Reading the interface between a minibinder and a Geobacillus methyltransferase

The surface this binder covers combines an exposed helix, a neighbouring sheet rich in hydrophobic side chains, and a rim of loops and charged residues. It belongs to a methyltransferase family protein from a Geobacillus species.

Target sequence: MDIGCGIGAETYFMAQNGLITTGIDISEIAINLAENRYKHENMTFKCCNLQNTGVNSNSVDFVNDRGTFQHLFTDQEQLAWLKEIKRIIKPGGWLFLRGIYSENPFPHYISPTLRGTISGYILGLNKDRVTNILGNDFDIVYARKIPWINDNSKMDGYMVLARRKGNESKLSFITK

Starting binder, 74 residues: MEKEKYTQKEVEEIVDKQVEKFVKEAKTKEEKKKIAKEVIEKFNKMEPDNLIQAFILLIIRLIDKGKELLDYLQ

Predicted starting complex, target first:
């Protein structure tokens, strides 16, 4: 599943390689653009609320969230996202989370010209915030600062690879 | 289509080779598209768990090299 899929490039790549893939975004404009740009039998785009995807519990092997979680500003919104992601991911399934890096504990404005989002406000990712949100339900396998390339900006991003607890699968990644 | 099971090391080798080829050899838009299609062909042979691993590694390696590959999938 690709949450906040935007115009659908990562969703399409996964579908082309044989994954049954659903791209979701709250923006109807983004979903319409994705659907017009990409066609594949393994791929569905859906405009829906991130807190209630309509996906069955424990049915998803992999969740990709790039730049969507950063628009959830309240504890209530973030916990609702966590509840839905945890519900749909299989035990031992993967979460790949990426967003803008910031140590600012409050939502703050980022210029729209530096971002391809509808809103200029974000709540950034950092080690402490990711650990506090995910650490009880996920094993954080990999986390680091990255360049935030998609905005063609000099901003830092934060990349997280996490595994839902409760599966005895020994699938591992070598982080370098 | 037949899917193959790969070791983690085999997945890494496939991804690293494709990233190196993209970084060193692809200079034009058409060459980049050709490499992107080769990545699809290589990844299409992988069973789902290997494919998820390969996708994540591809993204990590491309970030390390400051490159974008997925825009050439058309």
């Amino acid at each position: 599943m690709d949450i906040g899929c935007g115009i659908g490039a990562e969703t399409y790549f996964m579908a082309q390689n044989g994954l049954i893939t659903t791209g979701i975004d709250i923006s109807e404009i983004a979903i319409n653009l994705a659907e017009n740009r990409y066609k594949h039998e393994n791929m569905t785009f859906k405009c829906c609320n991130l807190q209630n995807t309509g996906v069955n519990s424990n049915s998803v092997d992999f969740v990709n969230d790039r730049g969507t979680f950063q628009h959830l500003f309240t504890d209530q919104e973030q916990l609702a996202w966590l509840k839905e992601i945890k519900r749909i991911i299989k035990p031992g399934g993967w979460l790949f989370l990426r967003g803008i890096y910031s140590e600012n504990p409050f939502p703050h404005y980022i210029s729209p010209t530096l971002r391809g989002t509808i809103s200029g406000y974000i709540l950034g990712l950092n080690k402490d915030r990711v650990t506090n949100i995910l650490g009880n339900d996920f094993d954080i396998v990999y986390a680091r600062k990255i360049p935030w390339i998609n905005d063609n900006s000099k901003m830092d991003g934060y990349m997280v690879l996490a595994r839902r607890k409760g599966n005895e699968s020994k699938l591992s990644f070598i982080t370098k | 289509m037949e899917k193959e099971k790969y070791t983690q090391k085999e997945v890494e080798e496939i991804v690293d080779k494709q990233v190196e080829k993209f970084v060193k050899e692809a200079k034009t838009k058409e060459e980049k598209k050709k490499i992107a299609k080769e990545v699809i062909e290589k990844f299409n042979k992988m069973e789902p768990d290997n494919l998820i691993q390969a996708f994540i590694l591809l993204i990590i390696r491309l970030i390390d090299k400051g490159k974008e590959l997925l825009d050439y999938l058309q």

Initially, the binder's third helix spans the target's Phe13 and Met14 on the helix and Phe62, Phe96 and Leu161 on the sheet. All structures and outcomes here are computed predictions, with no binding measurements behind them. Mutations are always in the binder, and each variant is made from the incumbent, the best design so far.

1. Explain whether the Q8V, F55I, G66M variant gains or loses affinity compared with the starting design. Prediction: it loses affinity. Binder Gln8 originally hydrogen-bonds to the target's Ser172 backbone, Phe55 lies against target Phe13, Met14 and Phe62, and Gly66 grazes target Ile149. Valine cannot make that bond and isoleucine lacks the ring, but the variant has no reliable placement, so the cause is uncertain.

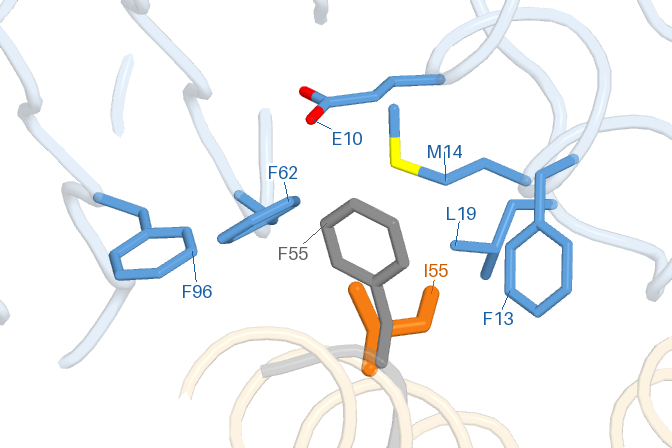
F55I overlaid on the earlier pose near target Phe13, Met14 and Phe62, with the old side chain gray, the new one orange and target residues blue. Each close-up shows one of several predicted models, with close polar atoms joined by dashes; the text counts only contacts that most of the models share.

2. Is F55Y with L70N an upgrade over the incumbent? Prediction: yes, it is an upgrade. On the third helix, Tyr55 keeps the ring's contacts with target Phe13, Met14 and Phe62 and adds a hydrogen bond to Glu10. In the binder's tail, Asn70 largely gives up leucine's packing against target Glu10 and Phe13. Tyrosine plausibly suits a greasy patch with an acidic edge, though neither mutation is tested alone. Both carry forward.

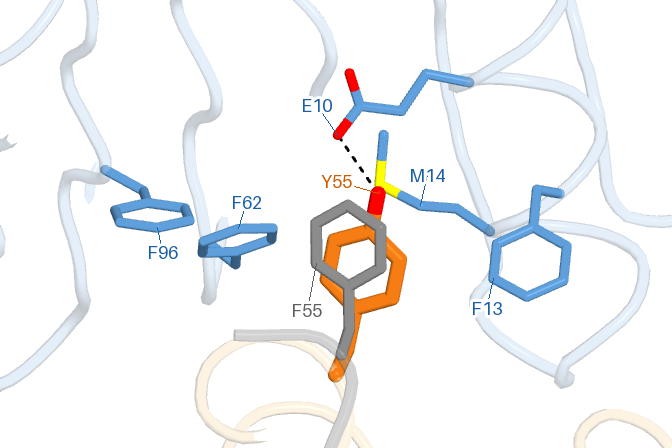
F55Y beside target Glu10, Phe13, Met14 and Phe62.

3. Do I52F, E68M and L73I compromise binding? Prediction: yes, they compromise it. Binder Phe52 adds target Leu19 to its contacts with Asp61 and Phe62, and Ile73 touches what leucine did. Uncharged Met68, however, forfeits glutamate's salt bridge to target Arg66, which may outweigh the extra packing. The incumbent stays.

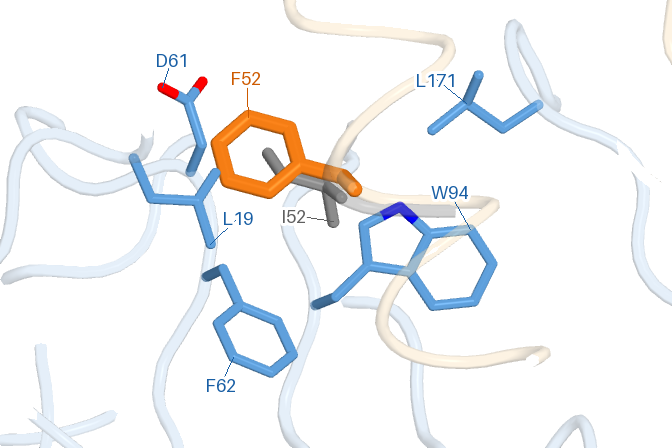
I52F among target Leu19, Asp61 and Phe62.

4. True or false: the L57Y, L73E variant would outperform the incumbent. Prediction: false, it would underperform. Binder Leu57 only brushes target Phe173, and tyrosine finds no lasting partner. Glu73 still meets target Phe13 but leaves Glu10 for Ala9, possibly because the acids repel. The binder's salt bridge to target Arg66 also disappears.

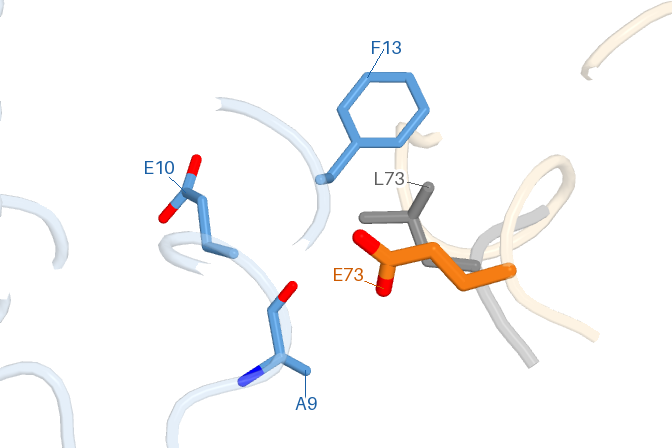
L73E near target Ala9, Glu10 and Phe13.

5. How do Y55K and E68D alter recognition of the target? Prediction: recognition worsens greatly. No dependable pose emerges. Asp68 shortens the acid that reaches target Arg66. Lys55 could in principle pair with target Glu10, but it puts a charge where a ring covers Phe13, Met14 and Phe62, a likely liability.

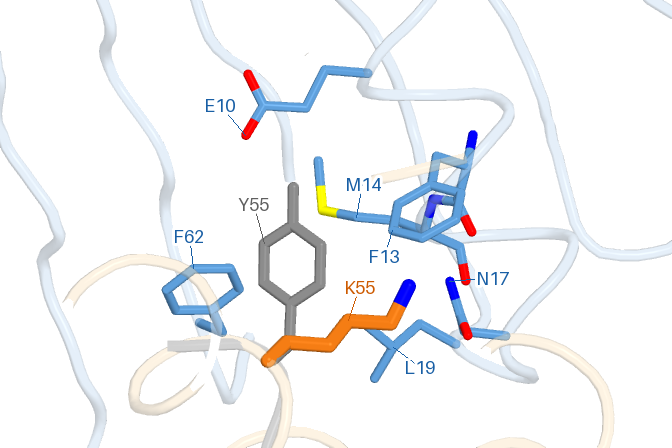
Y55K overlaid on the earlier pose, with target Glu10, Phe13, Met14 and Phe62.

6. Does the Y55F, E68L variant weaken or strengthen the association? Prediction: it weakens it. The binder docks differently, with Phe55 now against target Phe96, Tyr142, Met159 and Leu161, and Leu68 making no steady contact. Losing both the hydrogen bond to target Glu10 and the salt bridge to Arg66 may remove anchors that orient the binder.

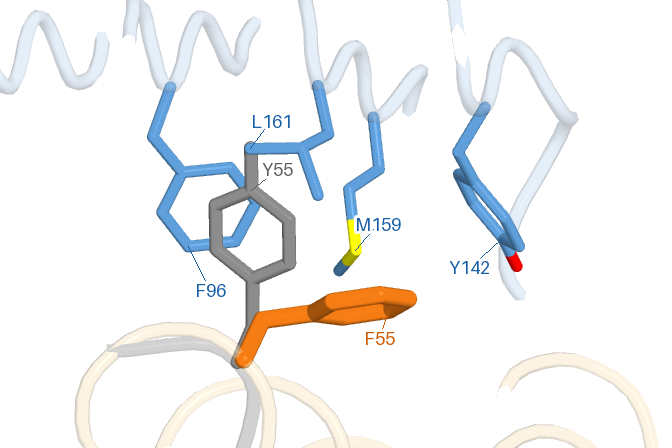
Y55F, with the old binder overlaid on the new pose, near target Phe96, Tyr142, Met159 and Leu161.

7. Explain whether the E68D, L69Y, Q74M variant gains or loses affinity. Prediction: it gains affinity. All three sit in the tail. Asp68 switches its salt bridge from target Arg66 to Arg115. Tyr69 extends leucine's contact with target Phe13 to Ala9 and Glu10, hydrogen-bonding to the Glu10 backbone. Met74 packs against target Gln16 and bonds to it through the backbone, where glutamine had no stable partner. The tail seems better fastened, and all three carry forward.

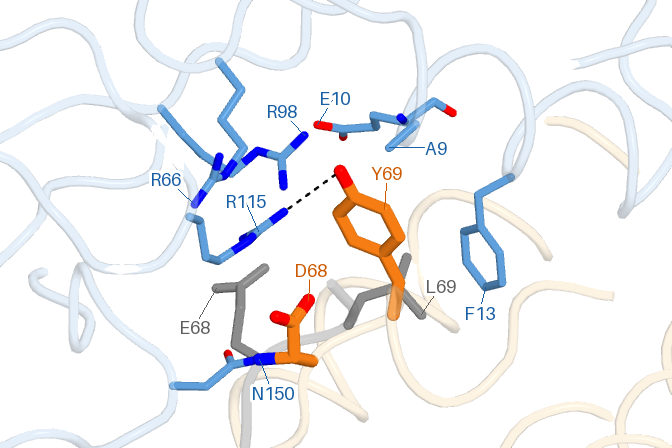
L69Y and E68D near target Ala9, Glu10, Phe13, Arg66 and Arg115.

8. Is the E31D, L51I, Y69L variant an upgrade? Prediction: no, it is a sideways move. Binder position 31 stays off the interface, while Ile51 keeps leucine's hold on target Gly18 and Leu19 and adds Asn17. Leu69 retains only target Phe13, but the binder's second helix gains contacts, perhaps compensating. The incumbent stays.

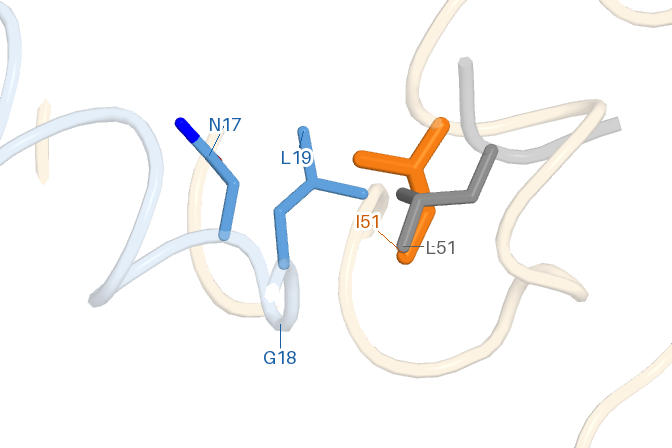
L51I beside target Asn17, Gly18 and Leu19.

9. Do Y55F and D68E compromise binding? Prediction: yes, they compromise it. Binder Phe55 touches the same residues as Tyr55, which lacks its bond to target Glu10 in this incumbent, so the hydroxyl offers no obvious explanation. Glu68 trades the salt bridge with target Arg115 for packing on Ile149, and Tyr69 loses its hydrogen bond. A loosened tail may be responsible.

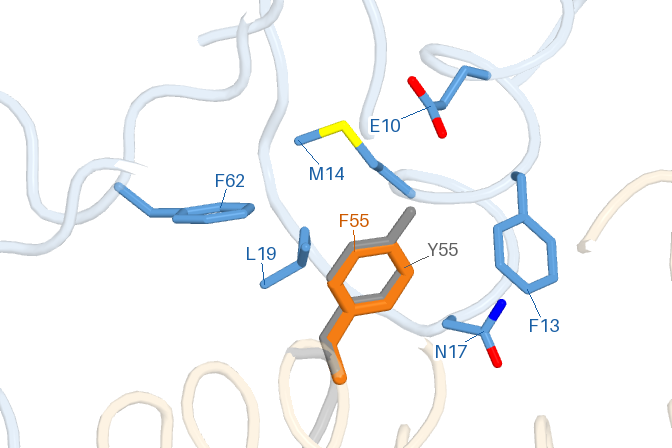
Y55F among target Phe13, Met14, Asn17, Leu19 and Phe62.

10. True or false: the I52V, I56F, I60V variant would outperform the incumbent. Prediction: false, it would underperform. These third-helix positions face the target's sheet, and the pose shifts. Val52 leaves target Asp61 for Met14 and Leu161. Bulkier Phe56 moves from target Phe62 and Trp94 toward Phe96, Tyr142 and Met159, while Val60 loses most of isoleucine's packing. Shape appears to matter here as well as hydrophobicity.

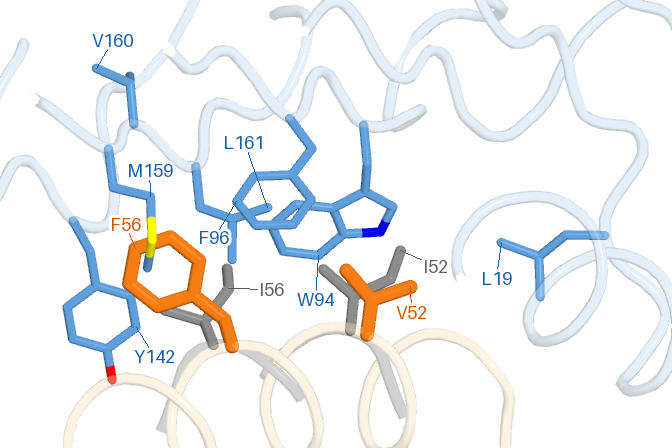
I56F and I52V, with the old binder overlaid on the new pose, near target Trp94, Phe96, Tyr142 and Leu161.

11. How do F43V and L58I alter recognition? Prediction: recognition worsens. On the second helix, Val43 scarcely reaches target Asn17, which the phenylalanine ring covers. Ile58 still meets target Phe13, while binder Gln8 loses its bond to target Ser172. The shorter reach at 43 is one plausible cause.

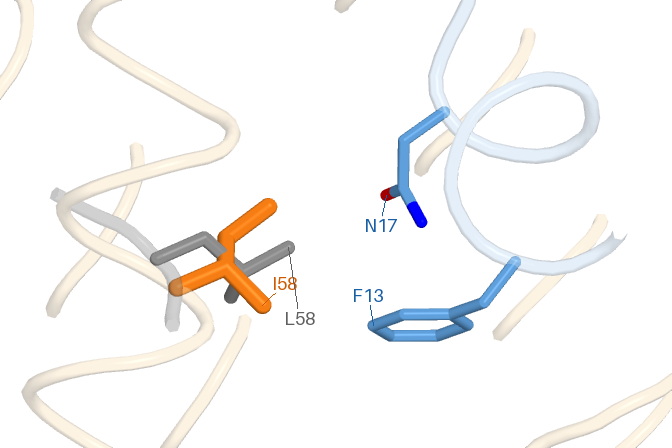
L58I beside target Phe13 and Asn17.

12. Does the I40L, L51F variant weaken or strengthen the association? Prediction: it weakens it greatly. In the incumbent, Ile40 rests on target Gln16 and Leu51 on the Gly18–Leu19 loop. A ring might crowd that loop, but the variant cannot be placed with confidence, leaving this a guess.

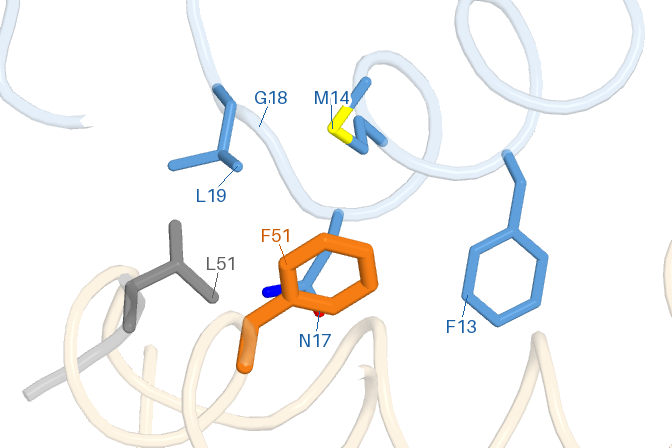
L51F near target Asn17, Gly18 and Leu19.

13. Explain whether the I52R, I60W, N70D variant gains or loses affinity. Prediction: it loses a great deal. Binder Arg52 forms a salt bridge with target Asp61 but abandons Phe62 and Trp94. Trp60 leaves target Phe96 and Met159 and reaches Ile174 as the pose shifts. Asp70, replacing a lightly engaged asparagine, pairs with target Arg66 and Arg98 but sits close to Glu10. The new salt bridges apparently cannot repay the disturbed packing.

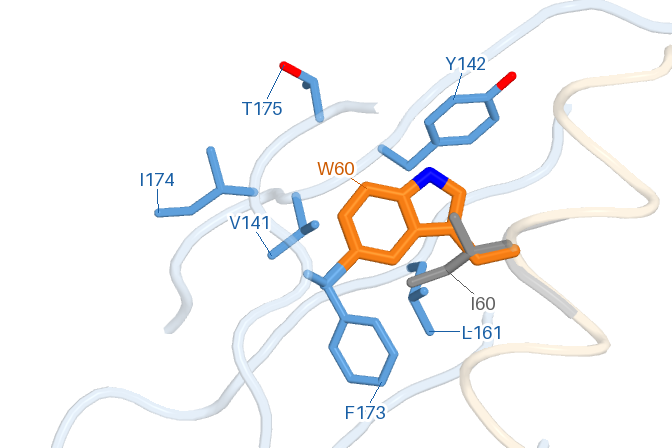
I60W, with the old binder overlaid on the new pose, near target Tyr142, Leu161, Phe173 and Ile174.

14. Is the L62A, D68E, M74R variant an upgrade? Prediction: no, it is a large downgrade. No trustworthy pose results. The mutations alter the tail's partners for target Arg115 and Gln16. Binder Leu62 has no steady target contact, though it might support the binder's own fold. These effects cannot be separated.

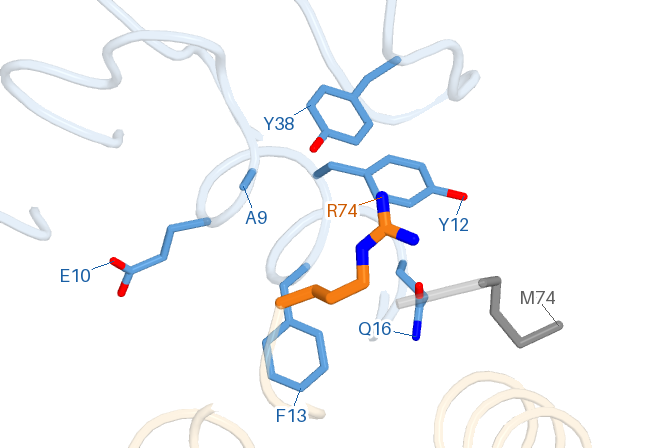
M74R overlaid on the earlier pose, near target Tyr12, Gln16 and Tyr38.

15. Do A36I and F43Y compromise binding? Prediction: no, they improve it. On the second helix, Ile36 packs against target Gln16, which alanine only skims, and Tyr43 keeps a ring on target Asn17. From the first helix, binder Gln18 gains a hydrogen bond to target Asn17 and Phe22 reaches target Phe13. Fuller coverage of the target's helix may explain the gain. Both mutations carry forward.

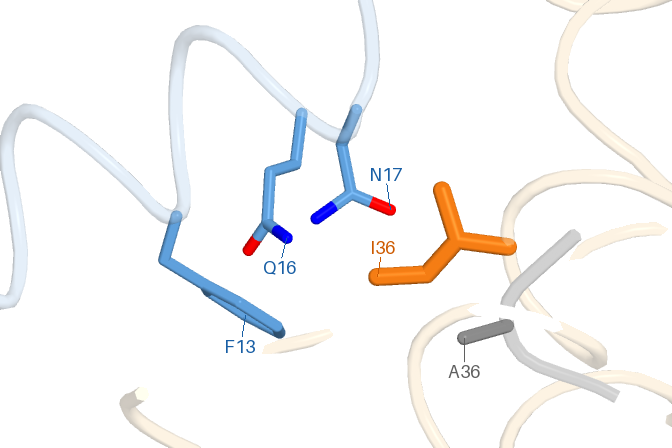
A36I beside target Phe13, Gln16 and Asn17.

16. True or false: the L51S, I52Q variant would outperform the incumbent. Prediction: false, it would underperform by far. The binder adopts another pose. Ser51 loses leucine's contacts with target Gly18 and Leu19, and Gln52 leaves Asp61, Phe62 and Trp94 to hydrogen-bond with Arg98. Two polar side chains probably cannot hold this end of the third helix on its hydrophobic seat.

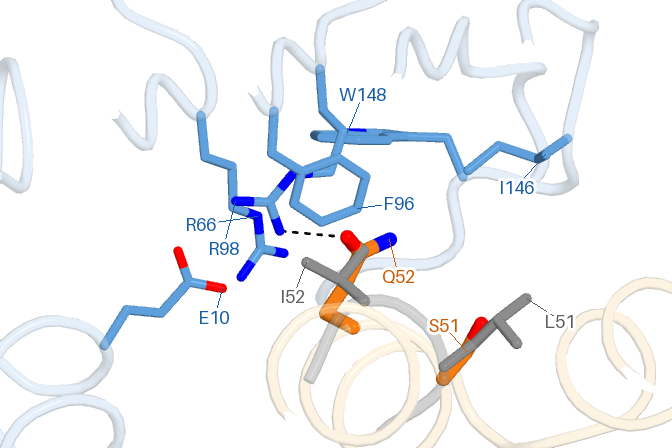
I52Q and L51S, with the old binder overlaid on the new pose, near target Arg66, Phe96 and Arg98.

The best design overall is variant 15, carrying A36I, F43Y, F55Y, E68D, L69Y, L70N and Q74M. It is predicted to bind far better than the start, with a confidently modelled interface.

Final sequence: MEKEKYTQKEVEEIVDKQVEKFVKEAKTKEEKKKIIKEVIEKYNKMEPDNLIQAYILLIIRLIDKGKDYNDYLM

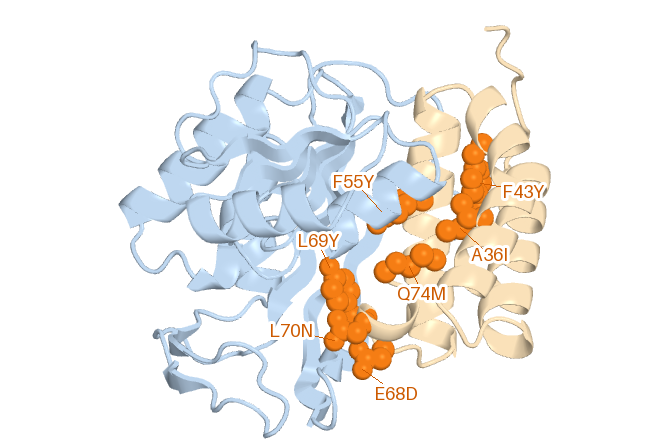
The final complex, with the target pale blue, the binder pale orange and side chains that differ from the start as orange spheres.

What does this target want? The predictions favor a hydrophobic third helix: leucine or isoleucine at binder position 51 against target Gly18 and Leu19, and isoleucines at 52, 56 and 60 over target Phe62, Trp94, Phe96 and Met159. Position 55 is best served by tyrosine, covering target Phe13 and Met14 within reach of Glu10.

Around this core, they favor Ile36 and an aromatic residue at 43 against target Gln16 and Asn17, and a tail with Asp68, Tyr69, Leu73 and Met74. The tail's contacts vary: in the final model, binder Asp68 lies by target Ile149 and the like-charged Asp151, without its Arg115 salt bridge. Binder Gln8 and Asp64 supply polar links to the target's Ser172 backbone and Arg144.

The predictions argue against polar or charged residues at 51 and 52, losing the ring at 43 or 55, and larger rings at 51, 52, 56 or 60. Because every variant combines mutations, these preferences remain inferences.